Editing a minibinder against fructoselysine 6-phosphate deglycase

The target was the SIS domain of Shigella flexneri fructoselysine 6-phosphate deglycase.

Target sequence: IVEEMVKRDIDRIYFVACGSPLNAAQTAKHLADRFSDLQVYAISGWEFCDNTPYRLDDRCAVIGVSDYGKTEEVIKALELGRACGALTAAFTKRADSPITSAAEFSIDYQADCIWEIHLLLCYSVVLEMITRLAP

Starting binder: SVAMIVRLLRRTLRLQLRVLKKHISKKDADGLASAVEELIDGSNEDEKSMNFLMRAFMILVGLHEAIGSGKPVDPQIYIDAVKQVVDDQNH

Modelled complex:
């Protein structure tokens, strides 16, 4: 996924989630804001759908996090992103869930430490982008 | 799978070090890197090692947050914490 984000010159990342995955995305946003020029947003699925970013385009990545892959507002946010040409990805425990059909890419995780895994996933994406885009 | 998560943790820890070294002294960066690499070298692709690596990951997240807060931070506290994880891995 990160290789494709670099290939497409992604400069804005929208993490869309609800609950604890959203808190993990907020921490990754803090990393990007404090150590780089990478624009990272952590937005609830409902807010993303109600106030879809005006500049959502093919330089954006929309990453939805849903443990069971059925969070409707996250799925809709991915569909909105895809319709606008954004790179779409899903982080989920359920590879056979509806969210994997809404995104171009999916990463399935099978771990009991849910919040730490969310943080690891979000943080790793931001770290990879920071280290590849910033000198 | 546990093996995949361990590999991600190893890579992520090394990336955390690259970012952190730009914001702390060379001495502190070298100390932190030494502790992290020792933990990685002693790790296996099993759940026990995953837990140790995750603890180190969270410690480095804490250091990133502390530096980013703008408040004075002593990186040695975090270096010592990672060294404790290494000691726990070895015992």
């Amino acid at each position: 996924i990160v290789e494709e984000m670099v290939k497409r010159d992604i400069d804005r990342i929208y993490f869309v989630a609800c609950g604890s995955p959203l808190n993990a995305a907020q921490t990754a946003k803090h990393l990007a804001d404090r150590f780089s020029d990478l624009q990272v947003y952590a937005i609830s699925g409902w807010e993303f759908c109600d106030n879809t970013p005006y500049r959502l385009d093919d330089r954006c990545a929309v990453i939805g996090v849903s443990d069971y892959g059925k969070t409707e507002e996250v799925i809709k946010a991915l569909e909105l992103g895809r319709a606008c040409g954004a790179l779409t990805a899903a982080f989920t425990k359920r590879a056979d869930s509806p969210i994997t059909s809404a995104a171009e890419f999916s990463i399935d995780y099978q771990a009991d430490c849910i919040w730490e895994i969310h943080l690891l996933l979000c943080y790793s994406v931001v770290l990879e982008m920071i280290t590849r885009l910033a000198p | 799978s546990v093996a995949m998560i361990v590999r991600l943790l190893r890579r992520t820890l090394r990336l955390q070090l690259r970012v952190l070294k730009k914001h702390i002294s060379k001495k502190d960066a070298d100390g932190l890197a030494s502790a992290v690499e020792e933990l990685i070298d002693g790790s296996n692709e099993d759940e026990k090692s995953m837990n140790f690596l995750m603890r180190a990951f969270m410690i480095l997240v804490g250091l990133h947050e502390a530096i980013g807060s703008g408040k004075p931070v002593d990186p040695q506290i975090y270096i010592d914490a990672v060294k404790q994880v290494v000691d726990d891995q070895n015992h």

All structures and binding outcomes here are computed predictions, with no affinity measurements behind them.

1. The first mutant was K26D/H64F. Binder K26, in helix 2, had no stable contact with the target, while H64, in helix 3, lay against target L31 and F35 and hydrogen-bonded to Y123. Computed binding went up, so this became the template, the design on which further edits were made and judged. D26 stayed out of contact. F64 kept the contacts with L31 and F35 and traded the hydrogen bond for packing against Y123. A nonpolar ring suits a patch made of a leucine and two aromatics, making H64F the likelier contributor, although neither edit was tested alone.

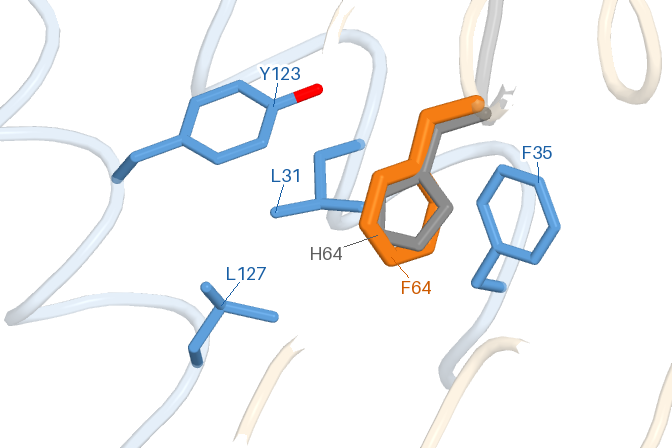
H64F with target L31, F35, Y123 and L127, showing the old side chain in gray, the new one in orange and target residues in blue. The close-ups each come from a single predicted structure, whose polar contacts are dashed; the text counts only contacts that most of the models share.

2. In I5L/G68D, the helix 1 isoleucine had rested on target I117, and the helix 3 glycine had only grazed R34 and F35. The calculation disfavored the pair. L5 made just glancing contact with target A111 and I117, whereas D68 engaged R34 through packing, a backbone hydrogen bond and a salt bridge. Looser packing at position 5, or the cost of fitting a side chain at 68, may have outweighed the new charge pair.

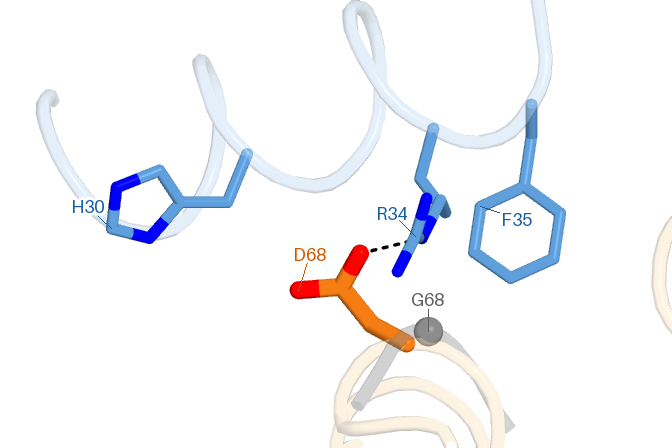
G68D beside target H30, R34 and F35.

3. G68Q changed only that glycine, with its faint contacts to target R34 and F35. This mutant was predicted to bind more weakly. Q68 nevertheless lay against target H30, R34 and F35 and hydrogen-bonded to the H30 backbone, and binder M50 and M54 gained packing too. The contacts did not explain the loss; possibly glycine let helix 3 settle in a way that neither aspartate nor glutamine allowed.

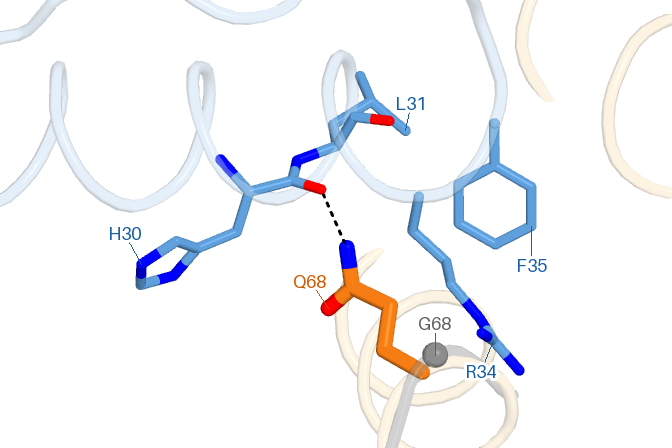
G68Q beside target H30, L31, R34 and F35.

4. F64V replaced the ring that sat against target L31, F35 and Y123. The result was a slight predicted loss. V64 reached only F35, and binder I67 lost its own contact with that residue, though new contacts appeared elsewhere, including binder Q16 with target Y123. Valine is hydrophobic but was probably too short to span the patch.

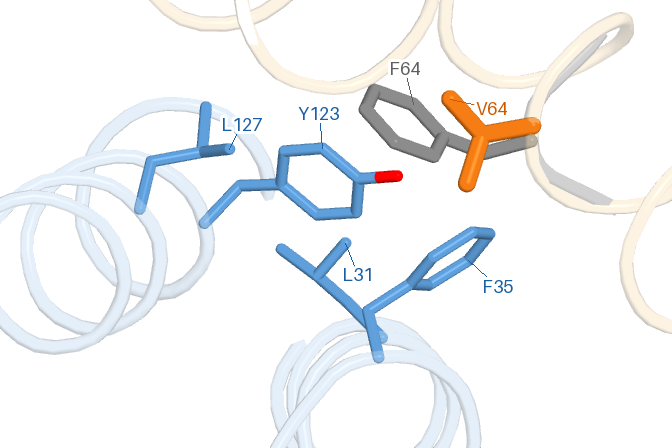
F64V with target L31, F35, Y123 and L127.

5. F64I/E65M changed the same ring along with its neighbor, which had formed a salt bridge with target R34. The modelled interaction got weaker. I64 touched F35 alone, M65 merely brushed target T27 and H30, and binder I5 and R18 came away from target I117 and T131. Both the reduced coverage and the missing salt bridge could have contributed.

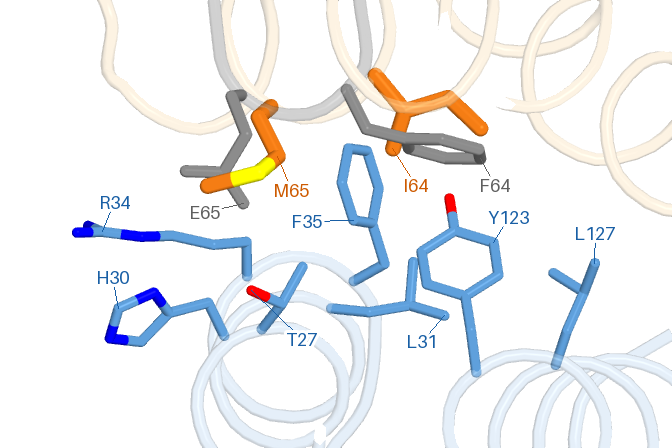
F64I/E65M with nearby target residues, including L31, R34, F35 and Y123.

6. H23R/F64I combined the isoleucine at 64 with an edit in helix 1, where H23 had leaned on target F35. Computed binding went down slightly. R23 preserved that contact, but I64 again missed target L31 and Y123. Binder E65, retained this time, gained hydrogen bonds to target H30 and R34, which may have softened the loss of the ring.

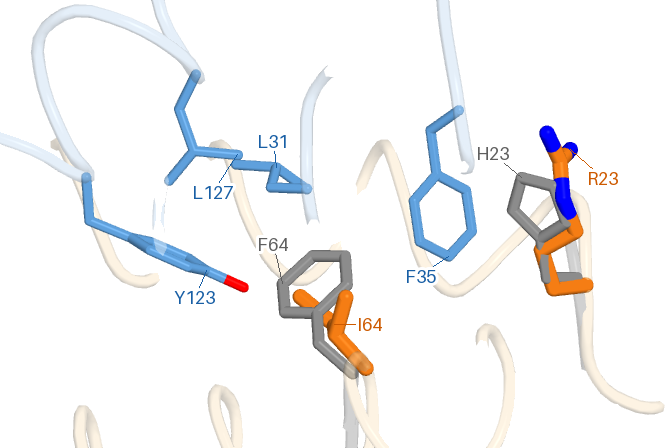
H23R/F64I with target L31, F35, Y123 and L127.

7. F64I/E65V again replaced both the ring on the hydrophobic patch and the glutamate paired with target R34. It was disfavored by the calculation. I64 held only F35, V65 found no lasting partner, and binder R11, R18 and V61 lost some packing. Both F64I mutants lacking E65 fared worse than the one that kept it, hinting that the glutamate was useful, though no mutant isolated it.

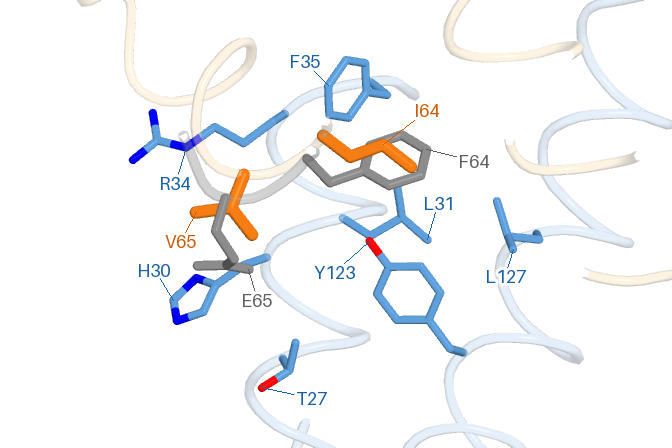
F64I/E65V with nearby target residues, including L31, R34, F35 and Y123.

8. F64N put a small amide where phenylalanine had covered target L31, F35 and Y123. Weaker binding was predicted. N64 hydrogen-bonded to Y123, as the original histidine had, but gave up the packing. The polar bond was apparently a poor substitute for covering this nonpolar surface.

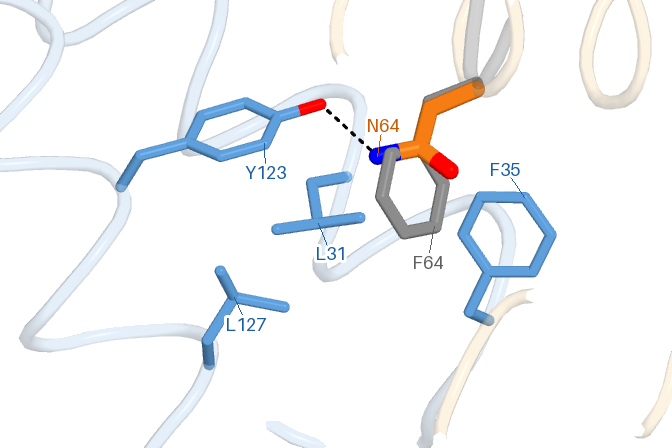
F64N with target L31, F35, Y123 and L127.

9. F64W enlarged the ring lying on those same target residues. Computed binding fell. W64 still contacted L31, F35 and Y123, while elsewhere binder M50 and M54 picked up target I114 and R11 lost its packing with target E128. The local contacts offered no clear explanation, but the bulkier indole may have shifted how the binder sat.

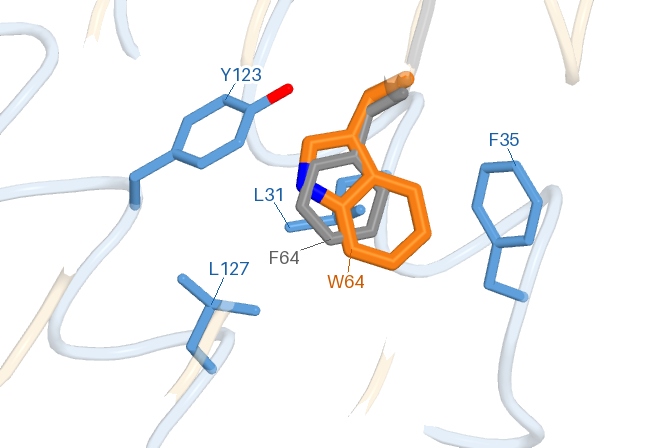
F64W with target L31, F35, Y123 and L127.

10. M50R changed a helix 3 methionine that had no persistent target contact in the template. It gave a slight predicted gain and was carried forward. R50 did not engage the target either, so the contacts left the gain unexplained. A charged side chain may simply have suited the position better if it faced solvent.

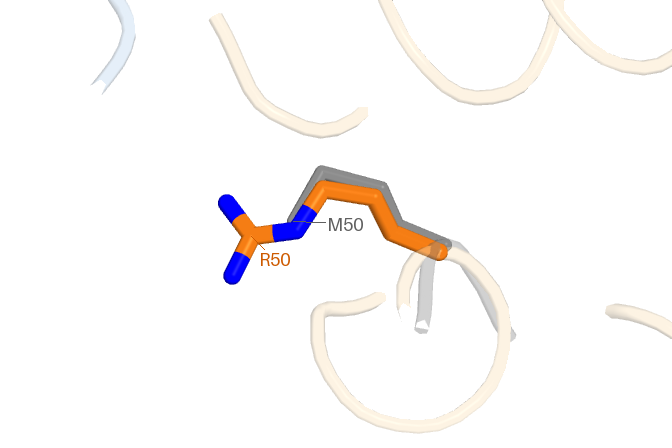
M50R, with no target residue near enough to draw.

11. V2I lengthened a side chain in the binder's N-terminal loop, where valine had no regular partner on the target. The calculation slightly favored it, and I2 joined the template. The isoleucine also made no stable contact, leaving no evident reason for the small difference.

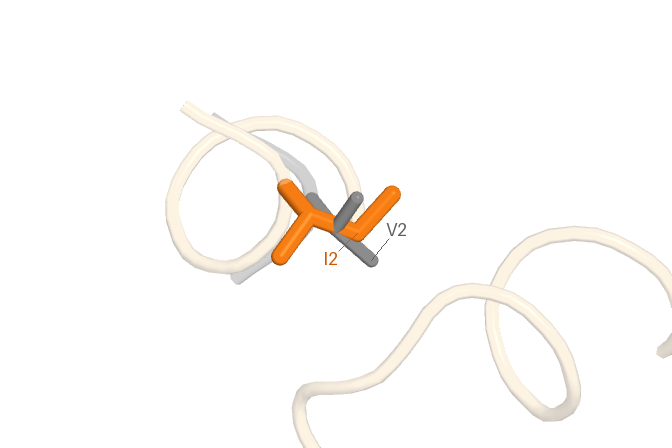
V2I, with no target residue within drawing range.

12. V6P placed a proline early in helix 1, at a position without sustained target contact. The mutant was predicted to bind more tightly and became the template. P6 added no contact, and binder M4 lost its packing against target Y109, so the contacts did not account for the gain. Proline restricts the backbone and is best tolerated near the start of a helix, so it may have helped shape the N-terminal end.

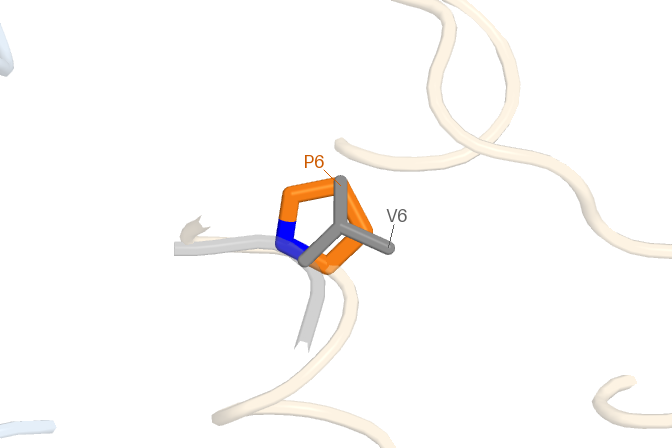
V6P, with no target residue close enough to show.

13. Q84E added a negative charge in helix 4, where glutamine had no consistent contact with the target. Computed binding was essentially unchanged, and the template kept Q84. E84 likewise found no partner. Elsewhere, binder S1 and R18 gained hydrogen bonds to the target backbone while K22 lost its bond to P135, shifts that seemingly mattered little overall.

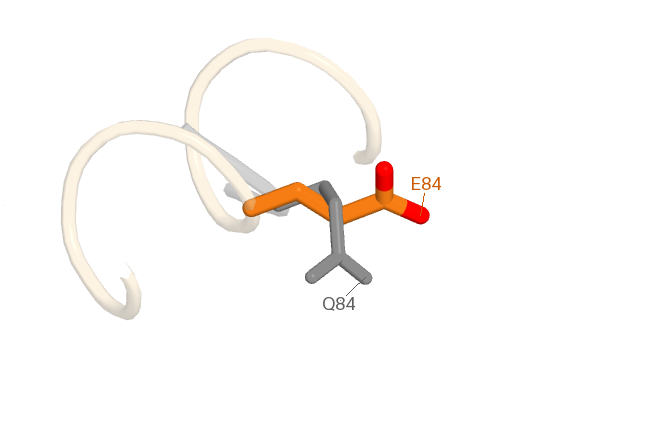
Q84E, with no target residue near enough to appear.

14. S1Y/F57I changed the terminal serine, which had skimmed target D108, and a helix 3 phenylalanine seated against L119, L120 and Y123. The modelled interaction became far weaker. Y1 lay against D108 and binder I2 gained backbone hydrogen bonds, but I57 made no stable target contact, and nearby M58 and V61 lost packing with target E116 and L119, respectively. Removing a central aromatic anchor was the likeliest cause, although the effect of S1Y could not be separated out.

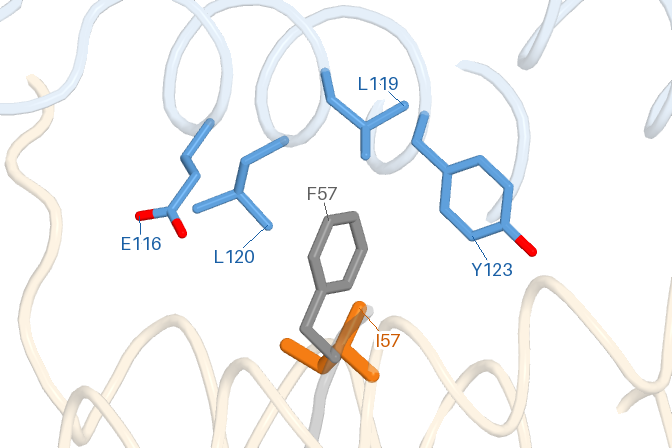
F57I with target E116, L119, L120 and Y123.

The best design overall came from mutant 12 and carried V2I/V6P/K26D/M50R/H64F. The calculation strongly favored it over the starting binder, and its interface was modelled with confidence.

Final binder: SIAMIPRLLRRTLRLQLRVLKKHISDKDADGLASAVEELIDGSNEDEKSRNFLMRAFMILVGLFEAIGSGKPVDPQIYIDAVKQVVDDQNH

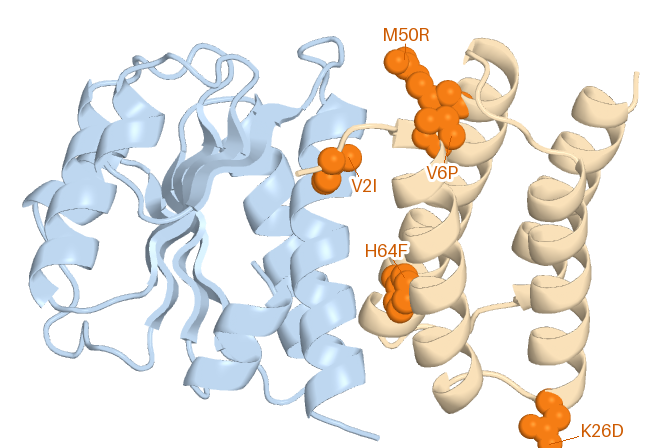
The final complex, with the target in pale blue, the binder in pale orange and side chains changed from the start as orange spheres.

For this target, the predictions favored a largely hydrophobic face built from binder helices 1 and 3. In helix 1, L8, L9, T12, L15 and V19 followed target L120, S124 and L127. Polar contacts flanked them, with binder R11 forming a salt bridge to target E128 and K22 reaching the backbone of target A134 and P135. In helix 3, the nonpolar M54, F57, M58 and V61 covered the target helix from W115 to Y123, while binder H23, F64 and I67 gathered around target F35.

The clearest predicted preference was for phenylalanine at binder position 64, spanning target L31, F35 and Y123; smaller, polar and larger replacements were all disfavored. The calculation also favored keeping glycine at 68 and, on the evidence of paired edits, phenylalanine at 57 and glutamate at 65 near target R34. Away from direct contact, it favored P6 and, slightly, I2 and R50. It argued against shrinking the aromatic anchors, trading their packing for a hydrogen bond, or adding a polar side chain at 68 just to gain contacts.